# Designing a minibinder against (3R)-hydroxymyristoyl-[acyl-carrier-protein] dehydratase

The starting design is a 73-residue minibinder that lays three strands and their neighbouring loops against a gammaproteobacterial (3R)-hydroxymyristoyl-[acyl-carrier-protein] dehydratase. All structures and binding effects described here are computed, not measured.

Target: MMLPEETGRSLEHSSATFCLTLSPELFWFKGHFPQQALLPGVTQIHWAVHYATEAFALNRRFSGIDVVKFQRPLFPGESVVLTLSWDEEKGRLSFQYRCQDAIASSGRIDLCL

Starting design: MRRRFRVSLGNEDNVYAGVLVLPNPLSPEEVERIEREYEVELYPLELDGRTLYEVVPKPGVPPRTIEIDVEVR

Co-folded model of the target and the binder:
Amino acid sequence: MMLPEETGRSLEHSSATFCLTLSPELFWFKGHFPQQALLPGVTQIHWAVHYATEAFALNRRFSGIDVVKFQRPLFPGESVVLTLSWDEEKGRLSFQYRCQDAIASSGRIDLCL
Amino acid sequence: MRRRFRVSLGNEDNVYAGVLVLPNPLSPEEVERIEREYEVELYPLELDGRTLYEVVPKPGVPPRTIEIDVEVR
Repeated sequence: MMLPEETGRSLEHSSATFCLTLSPELFWFKGHFPQQALLPGVTQIHWAVHYATEAFALNRRFSGIDVVKFQRPLFPGESVVLTLSWDEEKGRLSFQYRCQDAIASSGRIDLCL
Repeated sequence: MRRRFRVSLGNEDNVYAGVLVLPNPLSPEEVERIEREYEVELYPLELDGRTLYEVVPKPGVPPRTIEIDVEVR
């Protein structure tokens, strides 16, 4: 299982929201970490690009990050809300993961043609 | 080629990990060197021809900002 369970979505022109449940069976928890499973930061970037590509019908490739912050770990079984905002002129994707109404992670990703 | 990346670990913005983005994967030898020299673990993810590395402090290593010198193939 490489993607979370999606329990809802709301799509607009340049913004999207996805409600996700982090199944304990997700591949990304294996070995990360043996003492306490938590969702990798690089996985959060990957999912942000995946969902944005679908939501905004993008034909672009990941090219880098401007800034990312990982302020609260995300654990197996948690429900999260991923919000996405697309800036077509800059080729920049903003993302935020919220859990229990608090910011867990956020960032800006560069997508290029 | 040699590049330098600054990663802040264990601060208010990156509580448990930082991220590096590289054009190619590091060799196994370079991964081992970085993990040993900077007391971190690297977790790779390939995305659209780029290699992302999550940079995680080893257990018991205090919060710090590090500058990682990388030999990119």

The binder's V19, V21, L45, L47 and L52 cover a largely hydrophobic surface around target V42, I45 and F62. Binder E54 hydrogen-bonds to target H32 and the G41 backbone, while the binder loop from D13 to Y16 follows target K69 to P73. Each round alters the parent, meaning the best design so far.

1. What do A17M and P57L do? Predicted affinity rises, and both enter the parent. In the binder's loop, A17 only grazes target F70, whereas the longer methionine lies against P40, G41 and F70. Binder position 57 makes no lasting contact either way, so methionine is the likelier, though unproven, contributor. Binder Y16 shifts, gaining target Q71 but losing L38 and its hydrogen bond to Q44.

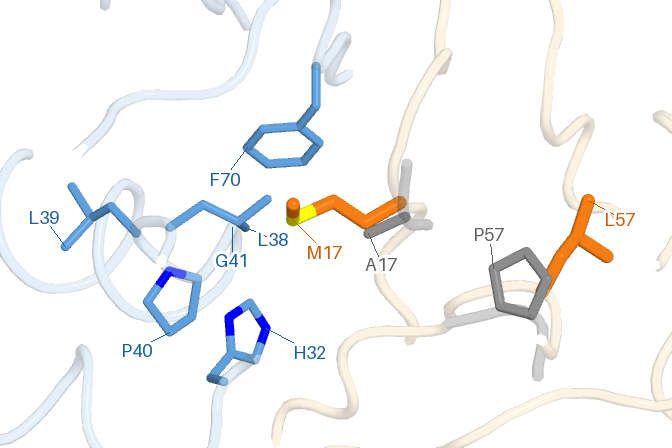
A17M and P57L with target P40, G41 and F70; old side chains are gray, new ones orange and target residues blue. Only one of the repeated predictions is pictured each time, with dashes for its possible hydrogen bonds; some don't hold up in repeat predictions, and the text doesn't count them.

2. How does the design respond to R50E and L52I? Predicted affinity falls, so the parent stays. Both strand positions still touch target F62, but isoleucine loses target I45, and binder V19 loses target V42 and I65. Branching nearer the backbone may disturb this hydrophobic cluster, although the charge reversal could also matter.

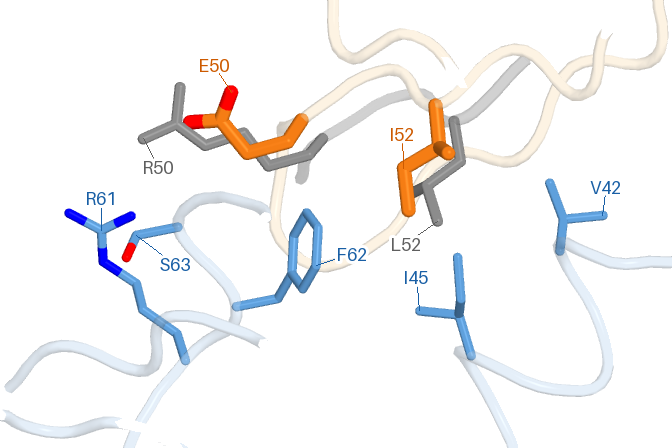
L52I and R50E with target V42, I45 and F62.

3. What happens with E54F? Predicted affinity decreases sharply, and the binder can no longer be placed reliably. From its strand, glutamate hydrogen-bonds to target H32 and the G41 backbone while resting against P40 and V42. A phenyl ring cannot make those bonds and may be too bulky here.

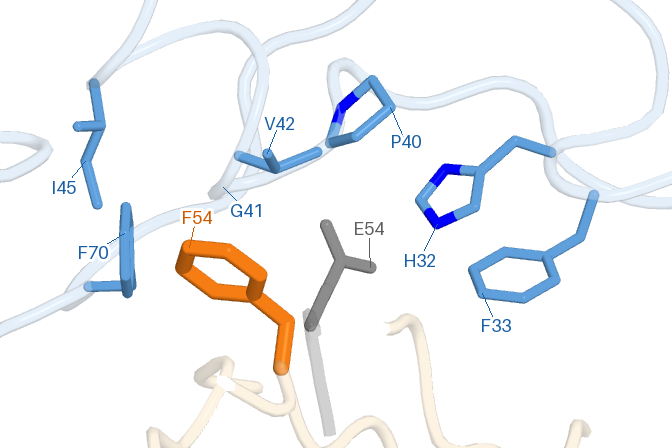
E54F with target H32, P40, G41 and V42.

4. What about L45E, L47R, D48N and E54I together? The set is predicted to impair binding severely, and no dependable pose emerges. It puts charges where binder leucines cover target W28, V42, H46 and F62, and removes the hydrogen-bonding group of binder E54. Either change could plausibly account for the loss.

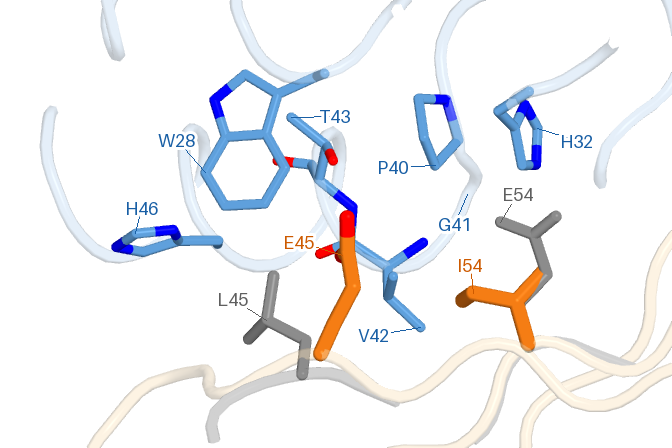
E54I and L45E, laid onto the parent's pose, with target W28, H32, V42 and H46.

5. How do L45Y and L52I fare? The pair is predicted to be deleterious. Tyrosine keeps the strand's contacts with target W28, V42 and H46 and adds a hydrogen bond to H46. As in round 2, however, isoleucine loses target I45 and binder V19 loses contacts. The repetition casts suspicion on L52I without isolating it.

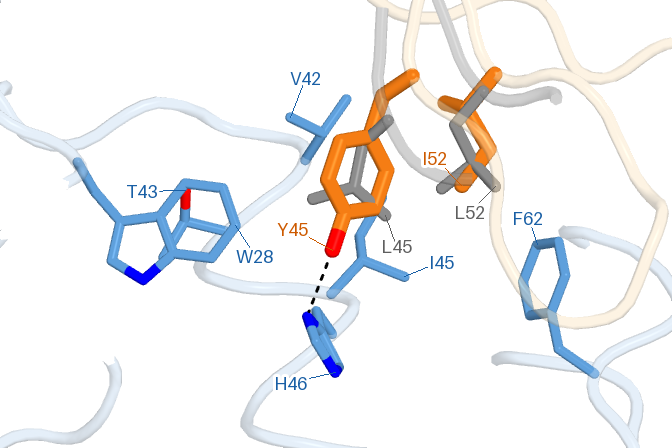
L45Y and L52I with target W28, V42, I45 and H46.

6. What follows from E12T, V15N, Y16W and L47H? Predicted affinity falls steeply. In the loop, tryptophan reaches target L38 and asparagine bonds to the F70 backbone, but threonine loses the bond to Q71. On the strand, histidine hydrogen-bonds to target H46, while binder L45, D48 and L52 each give up some packing. The new contacts may come at the expense of the surrounding fit.

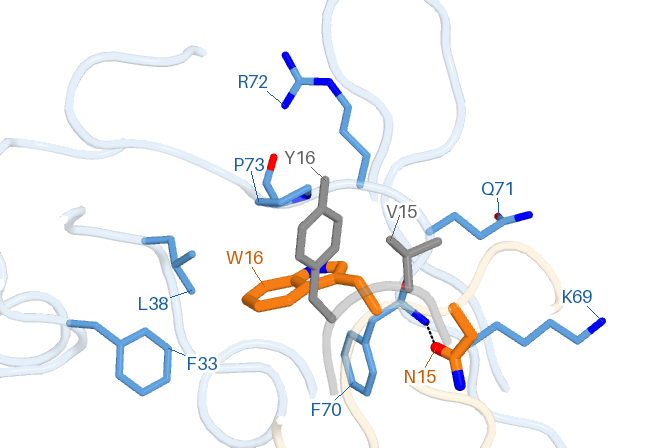
Y16W and V15N with target L38, F70, Q71, R72 and P73.

7. What is the effect of L45I with E54D? Predicted affinity decreases. Isoleucine trades target H46 for P40. Aspartate still hydrogen-bonds to target H32 and G41 and adds a bond to the V42 backbone, but no longer packs against H32 or V42. Side-chain length and shape seem to matter even when the chemistry is conserved.

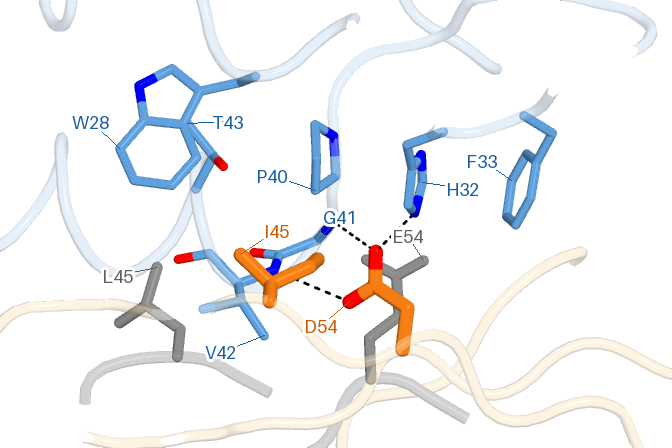
E54D and L45I with target W28, H32, P40 and V42.

8. Do V15L and L47F change anything? They are predicted to impair binding. Leucine keeps valine's loop contacts with target F70 and Q71. Phenylalanine adds target V49, but binder L45 loses target H46 and binder Y43 loses target H32, so the larger ring may displace its own strand.

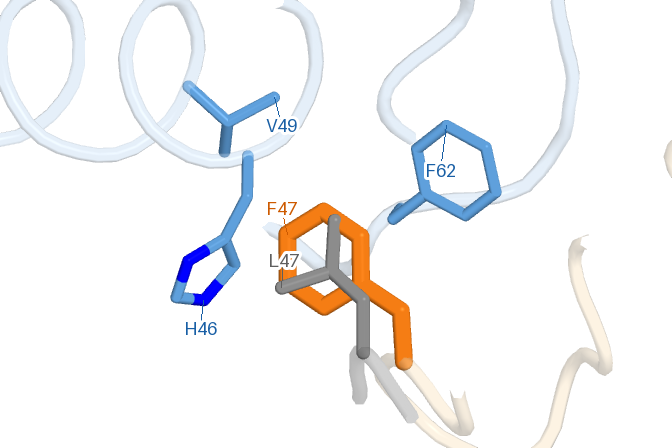
L47F with target H46, V49 and F62.

9. Where do D48L and L52Y lead? Predicted affinity decreases greatly. Leucine cannot make the loop aspartate's hydrogen bond to the target F62 backbone, and it loses R61 too. Tyrosine loses target I45, as does binder V19. A polar anchor and the hydrophobic cluster probably suffer together.

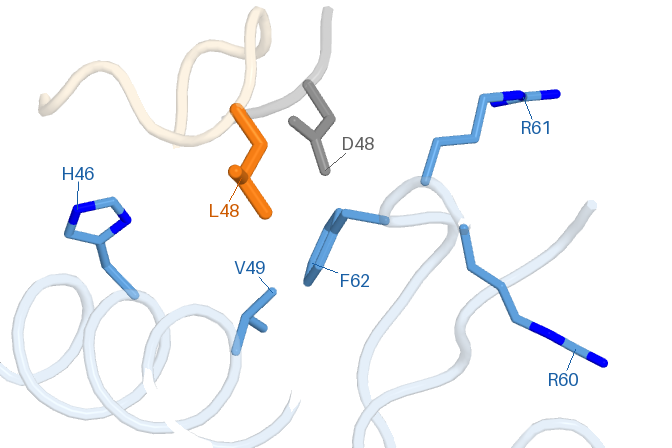
D48L with target R60, R61 and F62.

10. What does E12Q do? It is predicted to be neutral and is not kept. Binder E12 has a backbone-mediated hydrogen bond with target Q71, while glutamine makes no persistent contact. That loop bond appears dispensable.

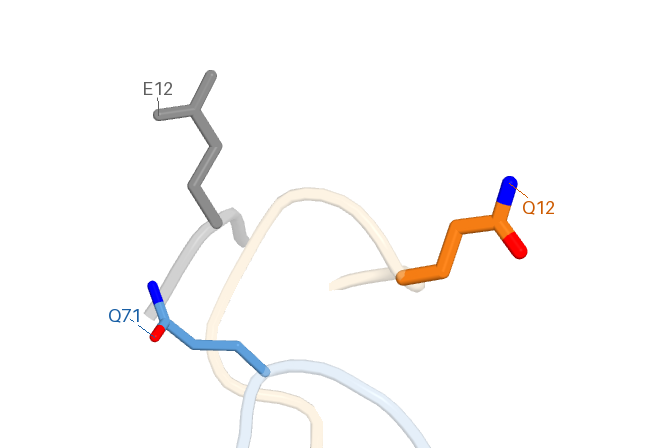
E12Q with target Q71, the parent laid onto the new pose.

11. How about D13Y and N14M? Predicted affinity is essentially unchanged, and the parent stays. Tyrosine gives up the salt bridge to target K69, and binder position 14 only brushes the target before and after. The salt bridge may contribute little, as is common where water competes for the charges.

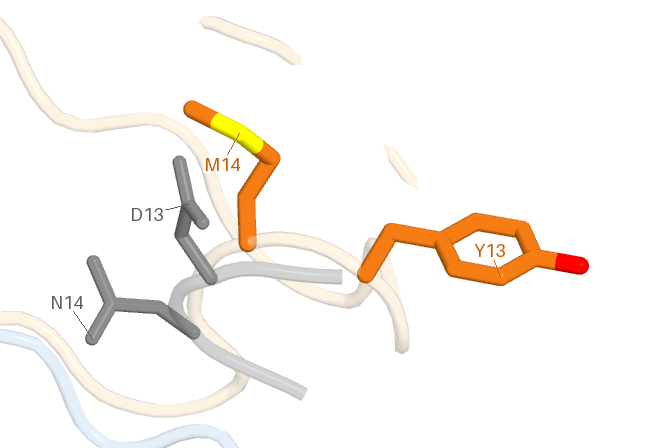
N14M and D13Y, the parent laid onto the new pose.

12. What comes of I66L? It is predicted to improve binding and joins the parent. Neither side chain at this binder strand position touches the target consistently, so the contacts do not explain the gain.

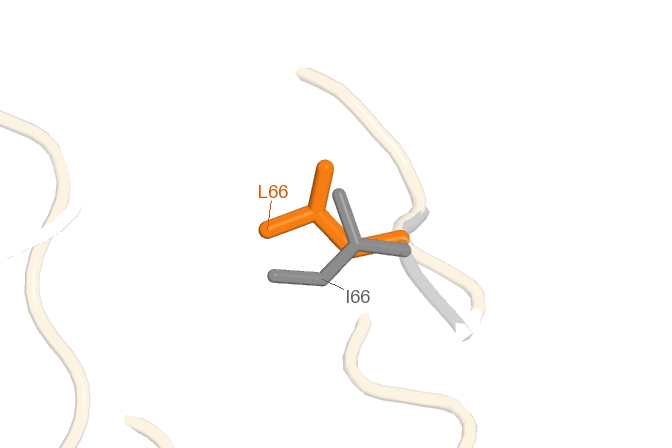
I66L, with no target residue near enough to draw.

13. How does the design take Y16E, E41L, L47P and L52F? The combination is predicted to be strongly deleterious, leaving no trustworthy pose. Y16E removes a ring lying along target F70 to P73, proline may distort the strand facing H46, and phenylalanine may crowd V42 and I45. Binder E41 only skims target F33 in the parent. No single substitution can be blamed.

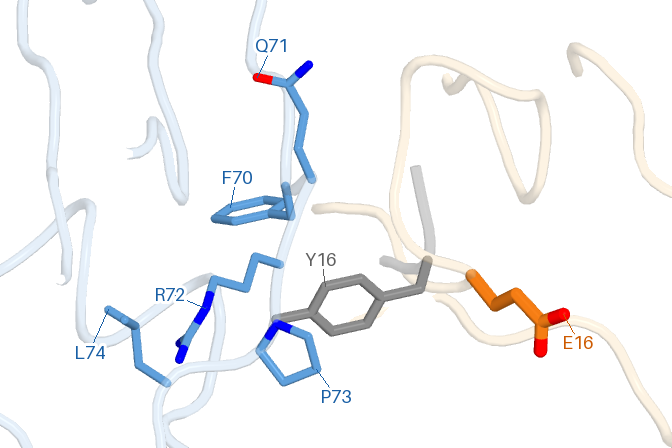
Y16E with target F70, Q71, R72 and P73.

14. What does D48W bring? Predicted affinity falls. Tryptophan spreads over target I45, H46, V49 and F62, but forfeits the R61 contact and the hydrogen bond to the F62 backbone. In keeping with round 9, hydrophobic surface seems a poor replacement for this polar anchor.

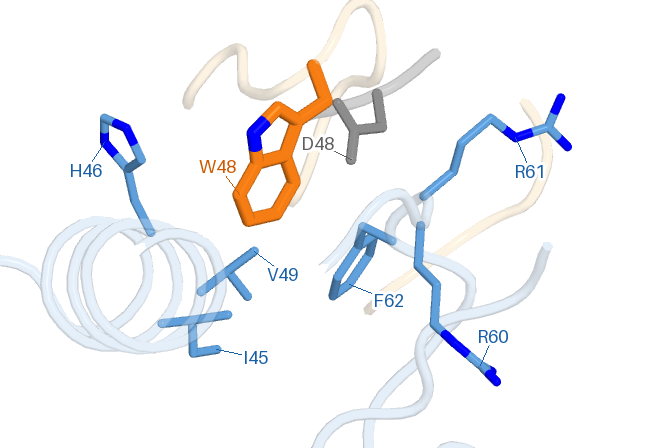
D48W with target I45, H46, V49, R61 and F62.

15. What results from S8P, L20I, N24S and R50K? Predicted affinity increases, and all four are carried forward. Lysine keeps arginine's positive charge and its contact with target F62, and also reaches S63. The other three positions have no stable contact with the target but might affect the binder's shape, so the credit cannot be assigned.

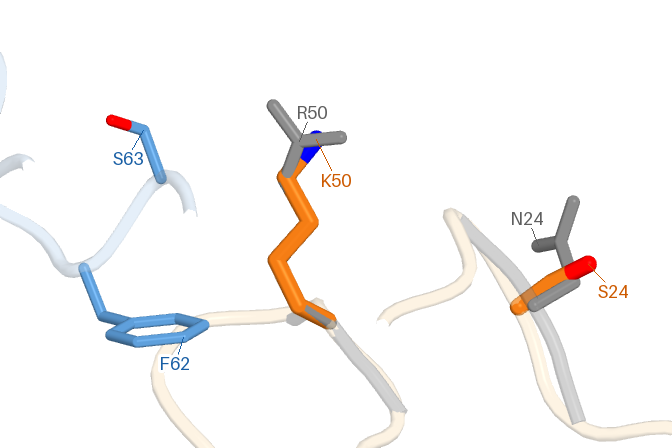
R50K and N24S with target F62 and S63.

16. How does E54N compare with the parent? It is predicted to be deleterious and is not kept. Asparagine preserves the hydrogen bonds to target H32 and G41 and adds one to the V42 backbone, but stops packing against H32. Since the charged aspartate of round 7 also loses that packing, glutamate's reach may matter as well as its charge.

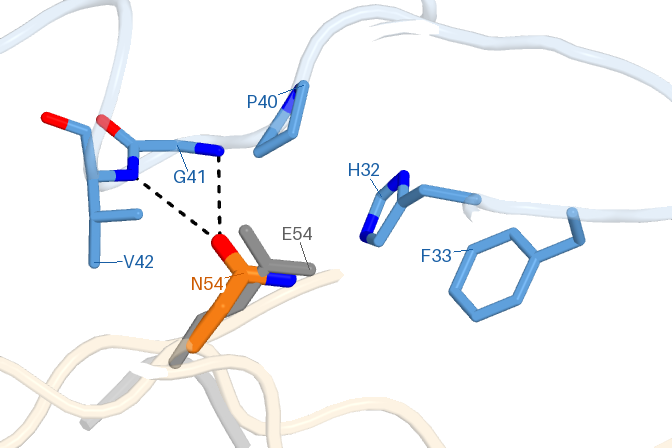
E54N with target H32, P40, G41 and V42.

The best design is the one from round 15, carrying S8P, A17M, L20I, N24S, R50K, P57L and I66L. Its predicted affinity is far higher than the starting design's, and its interface is modelled with confidence.

Final design: MRRRFRVPLGNEDNVYMGVIVLPSPLSPEEVERIEREYEVELYPLELDGKTLYEVVLKPGVPPRTLEIDVEVR

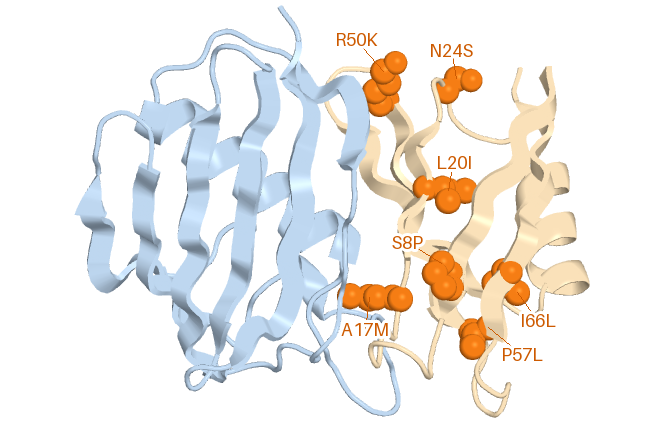
The final complex, target pale blue and binder pale orange, with side chains that differ from the start as orange spheres.

Against this target, the predictions favor a closely fitted aliphatic face: binder V19 and V21, with leucines at 45, 47 and 52, over target V42, I45, H46, F62 and I65. Every variant replacing one of those leucines has lower predicted affinity, though always alongside other substitutions. In the binder's loop, the favored design keeps tyrosine at 16 along target F70 to P73 and has a long, flexible methionine at 17 against P40 and G41. Binder Y43 and V56 cover target F33 but are never varied.

The predictions also favor two polar anchors on the binder: glutamate at 54 for target H32 and the G41 backbone, and aspartate at 48 for the F62 backbone. Lysine appears to suit binder position 50, while 12 to 14 tolerate some change. The changes to avoid are shortening E54, making either anchor hydrophobic, and putting aromatic, charged or differently branched side chains in place of the leucines, even when they add a contact.